Refining an antibody against a Neurospora NADH-ubiquinone oxidoreductase subunit

The target is the 10.5 kDa subunit of NADH-ubiquinone oxidoreductase, or respiratory complex I, from Neurospora crassa. Its site combines a hydrophobic patch, formed by helix and strand residues, with a polar rim. The binder is a 226-residue antibody Fv.

Target sequence: MSGRFAFNKGLKEVRFLFCQTGEHSAATRSFLLRNYPAMKKDNPATPILIRDASGTLPKVYARFEFGKEKSQSLEGLSDQQIEETVSSLVKNNS

Starting design: VH: QVQLVQSGAEVKKPGSSVKVSCKASGGTFILVYTHWVRQAPGQGLEWIGRIFPFNDSTNYNQKFKGRATITADKSTSTAYMELSSLRSEDTAVYYCARINFSKPPSLDYWGQGTLVTVSS VL: QIQLTQSPSSLSASVGDRVTITCSASSSVSSLYWYQQKPGKAPKAWIYYTKKLASGVPSRFSGSGSGTDYTLTISSLQPEDFATYYCQQDYNLVWTFGGGTKVEIK

Backbone model:
């Protein structure tokens, strides 16, 4: 069930924001439980940061070389949609 | 399947400390809060505190401030709860519990409990 | 810290009875959880997010409520339902439990 995530060469960090208990973040939490080990194993030098706070809506950020940053809301997405969104964000700039 | 196995029962004297362990197998240890809950004989459930092993952040029930310390060892997937300055009213079964991060209605998991008896 | 008051503290009921347990919060919470505990066993998650049944929980159980007032209902009590039920809230990642409701055989 794990997706393969080969991070873009220029990717400097990935950050996940979510609520530890909120239902709106449940799919994001599930995605991380399933995929974090493989993401870290495949990209050991790239920090994967996890920020949780009560009431925080789920979102993912990718920071690239030269301070360039992209983000996407994960709110309302299914498990599959989250996988697609994260994969697109970390593999390329478009 | 996540399993939580706790250390064995302990008998302690007042004024001493106890450290209870909770080893997780299955699932991803660092991404799940570990909570500690106790239950005195014939009484209800009482939350002690929690840890997020990813960054070691903790939060405690104010009742236990200064006496409880919750830690985690990522290399062994084990959480610990230490309670100091023990009193007879600390006699209880101590549980660890983990909130399951998978999509609801996924269950949290509880350890089997550790009886700590404080008597002079 | 939010206080949870369960009512009743205990009840006696017969197989087939409809049972309702209430849980009142001292201030508004976003959702409520319920646990079932049998003697000598760890609690089991029973209802999440006010009304979602945990895996394996029979459909005779239901949860409802909002704000400060929440209920757990068993539509037709069965022998395996005799246990103590606890409500719990996790607002700001601080857990608070109700005092429990012991459901006993009449």
């Amino acid at each position: 069930m794990s997706g393969r995530f080969a991070f873009n060469k220029g990717l400097k960090e990935v950050r996940f924001l979510f609520c530890q208990t909120g239902e709106h973040s449940a799919a994001t939490r599930s995605f991380l439980l399933r995929n974090y080990p493989a993401m870290k194993k495949d990209n050991p030098a790239t920090p994967i940061l996890i920020r949780d706070a009560s009431g925080t809506l789920p979102k993912v950020y990718a920071r690239f070389e030269f301070g360039k940053e992209k983000s996407q809301s994960l709110e309302g997405l299914s498990d599959q949609q989250i996988e697609e969104t994260v994969s697109s964000l970390v593999k390329n700039n478009s | 399947q996540v399993q939580l196995v706790q250390s064995g029962a302990e008998v302690k004297k007042p004024g001493s400390s106890v450290k209870v362990s909770c080893k997780a197998s299955g699932g991803t240890f660092i991404l799940v809060y570990t909570h500690w809950v106790r239950q005195a004989p014939g009484q209800g459930l009482e939350w002690i505190g929690r840890i997020f092993p990813f960054n070691d952040s903790t939060n405690y029930n104010q009742k236990f401030k200064g006496r409880a310390t919750i830690t985690a060892d990522k290399s062994t997937s084990t959480a610990y709860m230490e309670l100091s300055s023990l009193r007879s009213e600390d006699t209880a079964v101590y549980y660890c519990a983990r909130i399951n991060f998978s999509k609801p209605p996924s269950l949290d998991y509880w350890g089997q409990g550790t009886l700590v008896t404080v008597s002079s | 810290q939010i206080q949870l008051t369960q009512s009743p503290s205990s009840l006696s009921a017969s197989v087939g009875d409809r049972v309702t347990i209430t849980c009142s919060a001292s201030s508004s919470v976003s959702s409520l959880y319920w646990y079932q505990q049998k003697p000598g066993k760890a609690p089991k998650a029973w209802i999440y997010y006010t009304k979602k049944l945990a895996s394996g929980v029979p459909s005779r159980f239901s949860g409802s409520g909002s704000g400060t007032d929440y209920t757990l209902t068993i539509s037709s009590l069965q022998p395996e339902d005799f246990a103590t039920y606890y409500c719990q809230q996790d607002y700001n990642l601080v857990w608070t439990f109700g005092g429990g409701t012991k459901v006993e055989i009449k």

Binder residues carry H: for the heavy chain or L: for the light chain, and target residues have no prefix. Numbering is sequential along each chain, without an antibody scheme. Every structure and outcome here is a computational prediction rather than a laboratory measurement.

At the start, H:I30, H:L31, H:F52 and H:F54 cover the patch of L32, L33, Y36, L49 and I50. On the rim, H:Y33 hydrogen bonds to D52, L:Y49 bonds to T21 and R29, and L:K52 forms a salt bridge with E23. Each round mutates the baseline, the best design so far, and only improvements carry forward.

Round 1 combines H:T28L with H:F52T and gives a far poorer predicted binder. H:T28 only grazes L33 and P37, whereas H:F52 rests on I50. The mutant cannot be placed reliably on the target. Losing the aromatic ring is a plausible cause, though neither mutation is tested alone.

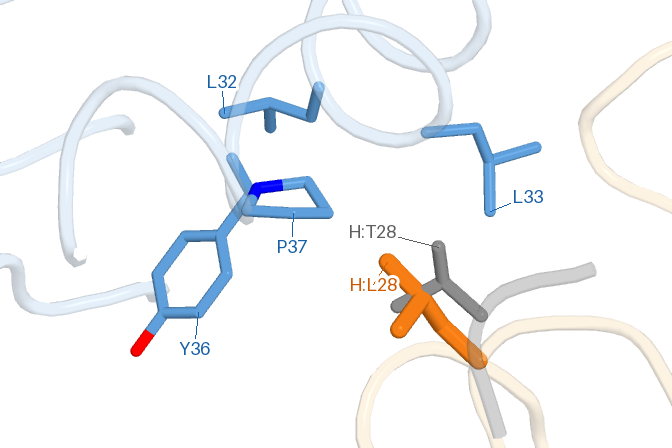
H:T28L is shown with the old side chain gray, the new one orange, and target residues L32, L33, Y36 and P37 blue. The close-ups each come from a single predicted structure, whose polar contacts are dashed; only those that persist from model to model count as bonds in the text.

With H:T28S and L:D90E, round 2 yields a better predicted binder. H:S28 still brushes L33. Where L:D90 only leans on T21, the longer glutamate hydrogen bonds to it. That extra reach may explain the gain, although the serine could contribute. Both mutations enter the baseline.

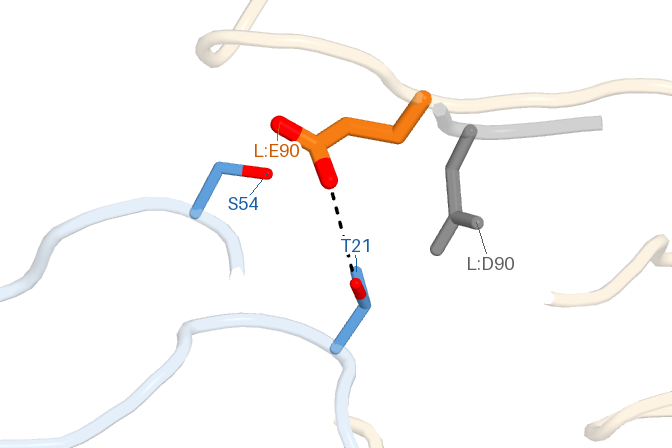
L:D90E appears beside target residues T21 and S54.

Round 3 pairs H:N100F with L:Y49N, and the result is a far poorer predicted binder. In the baseline, H:N100 skims R29 and L33, while L:Y49 lies against G22 and E23 and hydrogen bonds to R29. The mutant's placement is too uncertain to read new contacts.

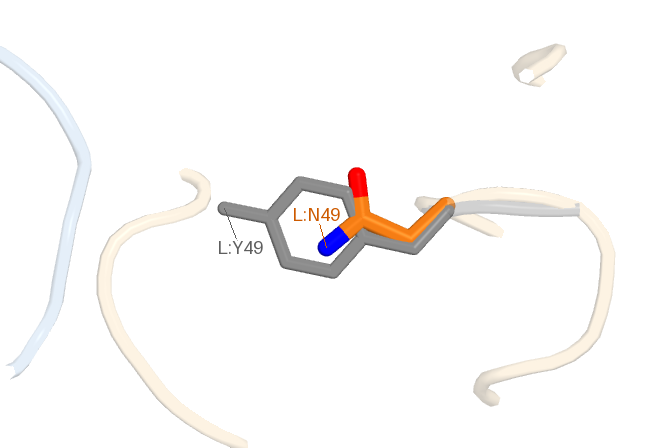
L:Y49N is shown with the old binder overlaid on the new pose and no target residue near enough to draw.

In round 4, L:Y49N alone also makes a far poorer predicted binder, again without a dependable pose. This mutation is therefore enough to do the damage. Asparagine can hydrogen bond, but probably lacks the reach and broad surface that tyrosine offers to the rim.

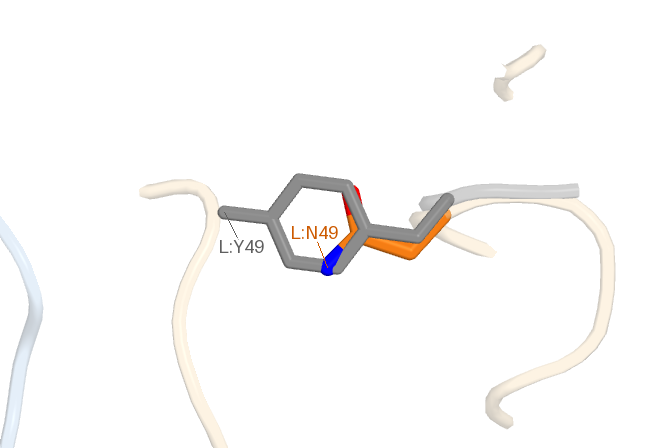
L:Y49N appears with the old binder superposed on the new pose, the target out of drawing range.

After H:S102L and L:L93N in round 5, the design is about as good a predicted binder as the baseline. Leucine extends the serine's contact with S30 to L33, while neighboring H:F101 loses its backbone hydrogen bond to R29. L:93 stays marginal, grazing D52 and S54 instead of Q20 and D52. Gains and losses may cancel.

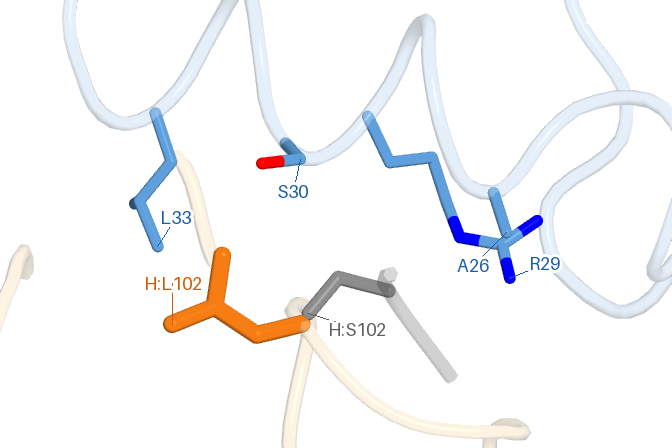
H:S102L is drawn with target residues A26, R29, S30 and L33.

Round 6 tries H:S102Y and L:L93A, producing a poorer predicted binder. Tyrosine also reaches both S30 and L33, but the alanine has no lasting contact. The pose shifts and the H:F101 bond to R29 again disappears, so the added bulk may cost more than it supplies.

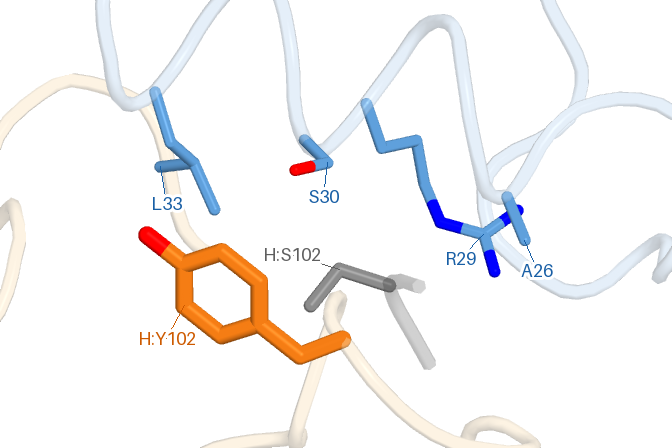
H:S102Y is shown near target residues A26, R29, S30 and L33.

H:S57A with H:S102L makes round 7 a poorer predicted binder. Leucine contacts S30 and L33 as in round 5, and H:57 has no stable contact before or after. The contacts do not explain why the two rounds differ.

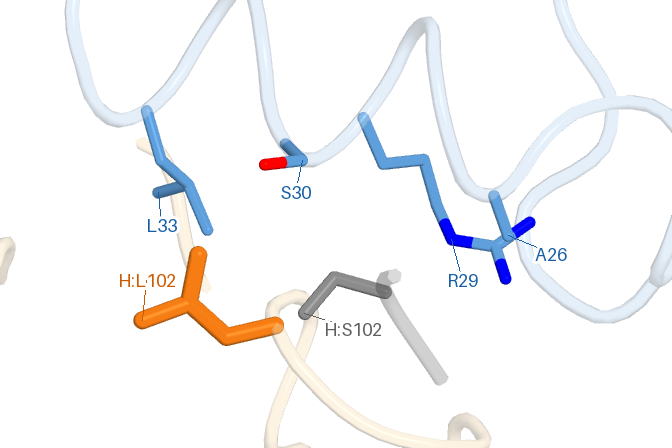
H:S102L appears alongside target residues A26, R29, S30 and L33.

The single mutation of round 8, H:F54L, gives a far poorer predicted binder. Phenylalanine spans Y36 and I50, but leucine retains only I50. Being hydrophobic seems insufficient here: the patch appears to favor a flat ring that can also meet Y36.

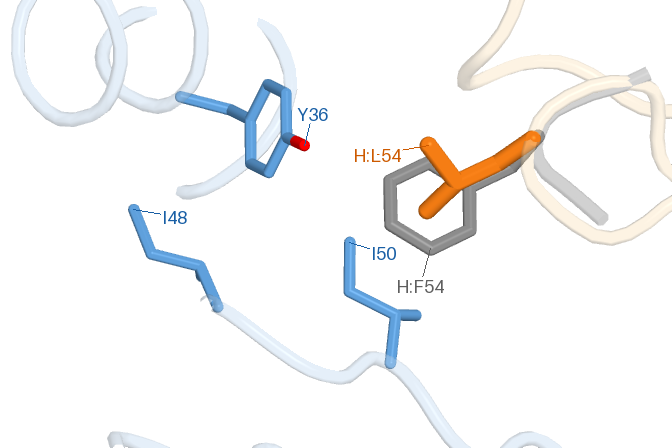
H:F54L is shown with target residues Y36, I48 and I50.

Round 9 introduces H:S102Y and L:Y33N, leaving a comparable predicted binder. This time the tyrosine replacing H:S102 only brushes S30 and L33, and L:33 loses its hydrogen bond to the T21 backbone. The pose shifts, and new bonds from the H:L31 and H:Y33 backbones to Q20 may compensate. The round 2 design remains the baseline.

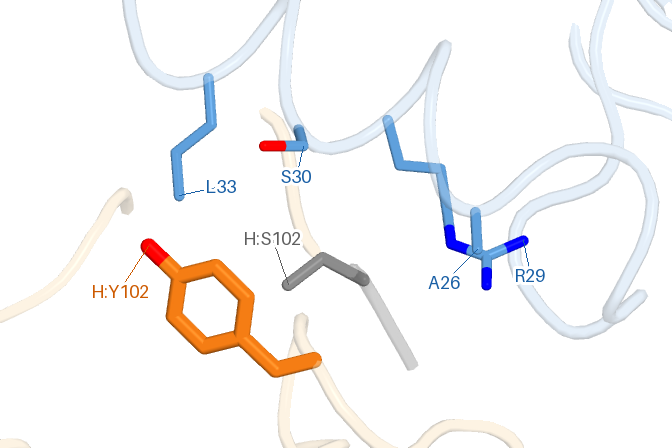
H:S102Y is drawn beside target residues A26, R29, S30 and L33.

In round 10, H:Y33A and L:S31Y produce a far better predicted binder. H:Y33 contacts Q20 and hydrogen bonds to D52, whereas alanine bonds to Q20 through its backbone. The antibody resettles, bringing H:F52 against F18 and R51, and H:F54 against L49. L:31 has no steady contact as either residue. Removing the bulky ring plausibly allows a closer fit, but the mutations are not separated. Both join the baseline.

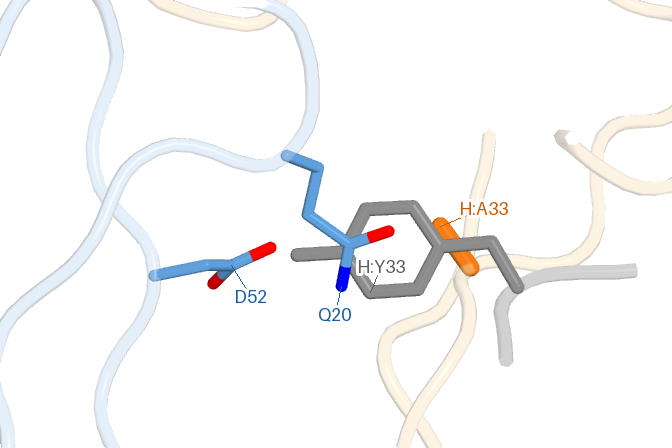
H:Y33A appears with target residues Q20 and D52.

H:A33P, in round 11, is a poorer predicted binder. Proline touches Q20, but the backbone hydrogen bond is gone, probably because proline has no amide hydrogen to donate. H:F52 also loses F18 and R51. Alanine stays.

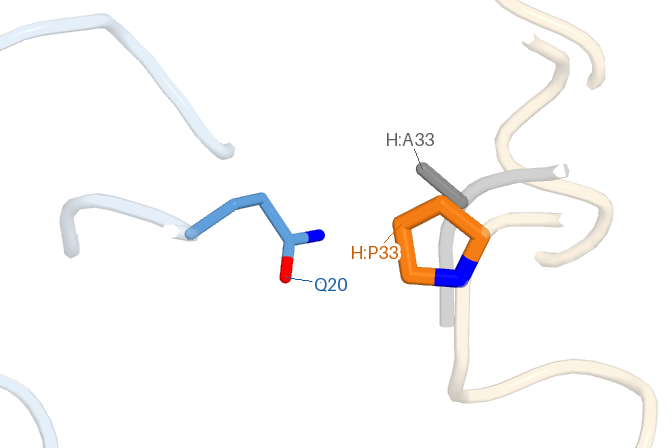
H:A33P is shown next to target residue Q20.

Round 12 makes L:L93N alone and obtains a better predicted binder, the new baseline. Leucine simply rests on A53 and S54. Asparagine keeps the A53 contact and hydrogen bonds to the D52 and S54 backbones and the S54 side chain, its amide suiting these exposed polar groups. The same residue only grazes the target in round 5, suggesting that its value depends on the pose adopted in round 10.

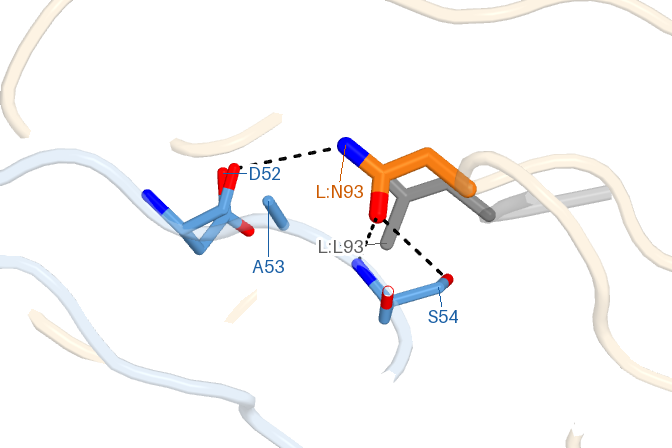
L:L93N is drawn with target residues D52, A53 and S54.

With H:F101Q, round 13 is neither a better nor a poorer predicted binder. The ring's packing against F18, Q20, R29 and L33 gives way to a hydrogen bond with R29, apparently an even trade. A residue with extensive contacts can still be replaceable.

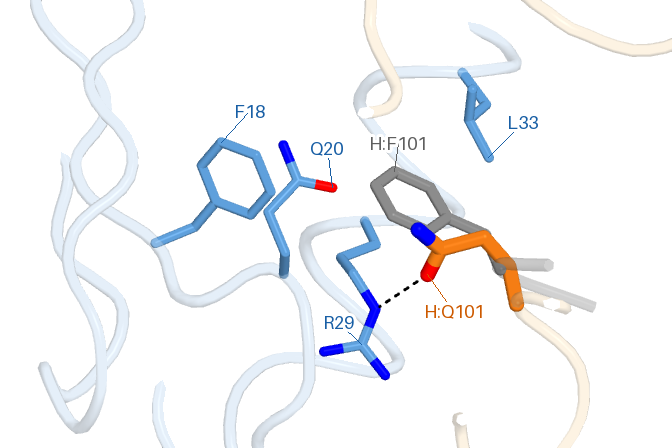
H:F101Q appears among target residues F18, Q20, R29 and L33.

Round 14, H:P105N, is much the same as the baseline as a predicted binder. Proline lies against T21 and R29, while asparagine hydrogen bonds to the T21 backbone and to R29. Polar groups must give up water to form such bonds, which may be why no advantage follows.

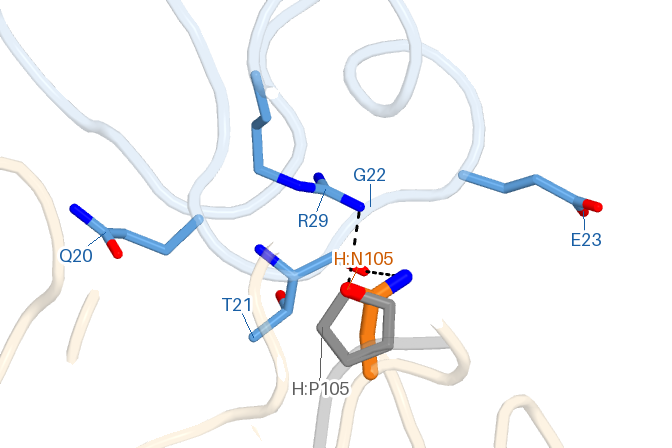
H:P105N is shown with target residues Q20, T21, G22, E23 and R29.

Together, H:V32Y and L:N93Y give a poorer predicted binder in round 15. H:32 goes from grazing Q20 to resting on L33. L:Y93 bonds to D52 and the Q20 backbone, but gives up asparagine's bonds to the D52 and S54 backbones. The H:A33 bond to Q20 and the H:R50 salt bridge with D52 also vanish, suggesting that the larger rings disturb their surroundings.

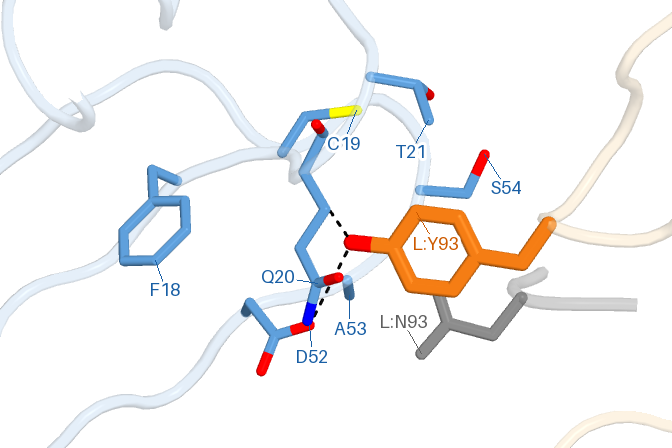
L:N93Y is drawn near target residues including Q20, T21, D52, A53 and S54.

Round 16 tests H:V32H and L:N93T, yielding a predicted binder on a par with the baseline. Histidine also reaches L33, and threonine preserves a bond to the S54 backbone. A compact polar residue at L:93 seems tolerable, although the histidine may mask a loss.

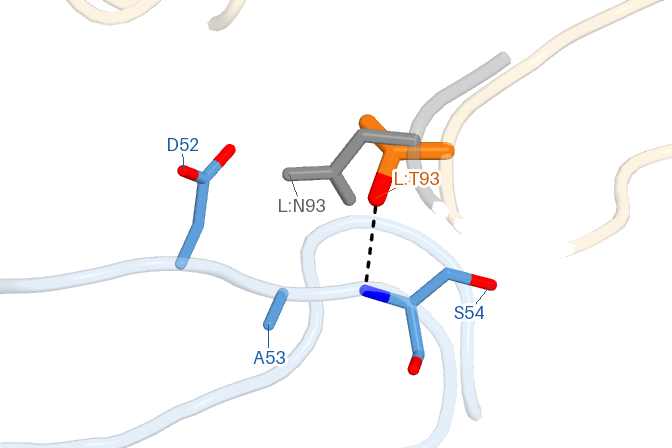
L:N93T appears beside target residues D52, A53 and S54.

In round 17, H:N55V and L:Y31H make a far poorer predicted binder. H:N55 hydrogen bonds to the I50 backbone, which valine's side chain cannot do, and valine leans on R51 instead. L:Y31, by now lying against G22 and G55, becomes a histidine with no stable contact. L:N93 also loses part of its bonding. Either mutation, or both, could be responsible.

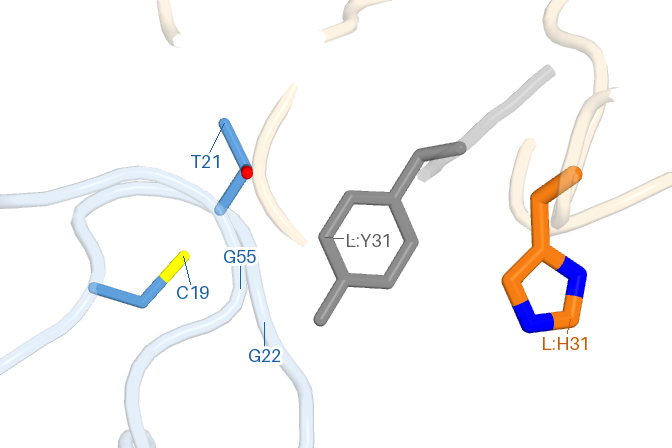
L:Y31H is shown with target residues C19, T21, G22 and G55.

The best design overall comes from round 12 and carries H:T28S, H:Y33A, L:S31Y, L:D90E and L:L93N. It is a far better predicted binder than the start, with a confidently modelled interface.

Final design: VH: QVQLVQSGAEVKKPGSSVKVSCKASGGSFILVATHWVRQAPGQGLEWIGRIFPFNDSTNYNQKFKGRATITADKSTSTAYMELSSLRSEDTAVYYCARINFSKPPSLDYWGQGTLVTVSS VL: QIQLTQSPSSLSASVGDRVTITCSASSSVSYLYWYQQKPGKAPKAWIYYTKKLASGVPSRFSGSGSGTDYTLTISSLQPEDFATYYCQQEYNNVWTFGGGTKVEIK

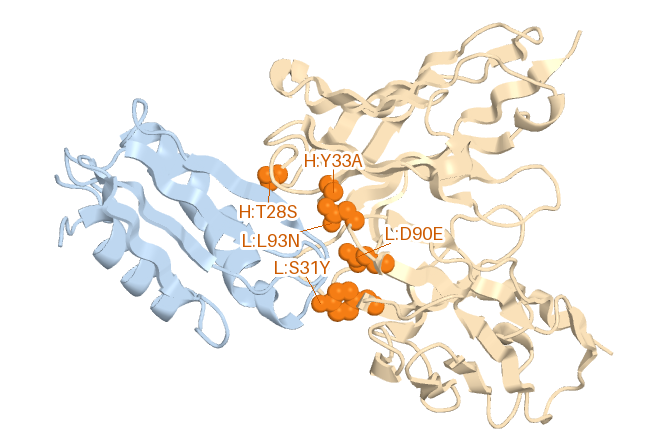
The whole final complex shows the target in pale blue, the binder in pale orange, and side chains that differ from the start as orange spheres.

For this target, the predictions favor aromatic rings over the hydrophobic patch: H:F54 against Y36, L49 and I50, and probably H:F52 against F18 and I50. On the rim they favor tyrosine at L:49 beside G22 and E23, and a compact hydrogen-bonding residue at L:93, with asparagine best supported. Paired mutations suggest a small residue at H:33 with its backbone free to bond to Q20, glutamate at L:90 for T21 and S54, asparagine at H:55 for the I50 backbone, and tyrosine at L:31. The salt bridges from H:R50 to D52 and L:K52 to E23 are present but untested by mutation.

The predictions argue against shrinking H:F54 or L:Y49, placing proline at H:33, or putting tyrosines at both H:32 and L:93. H:101 and H:105 accept polar amides without benefit, and no design with a larger H:102 improves on its baseline. Added contacts appear most useful when they leave the surrounding fit intact.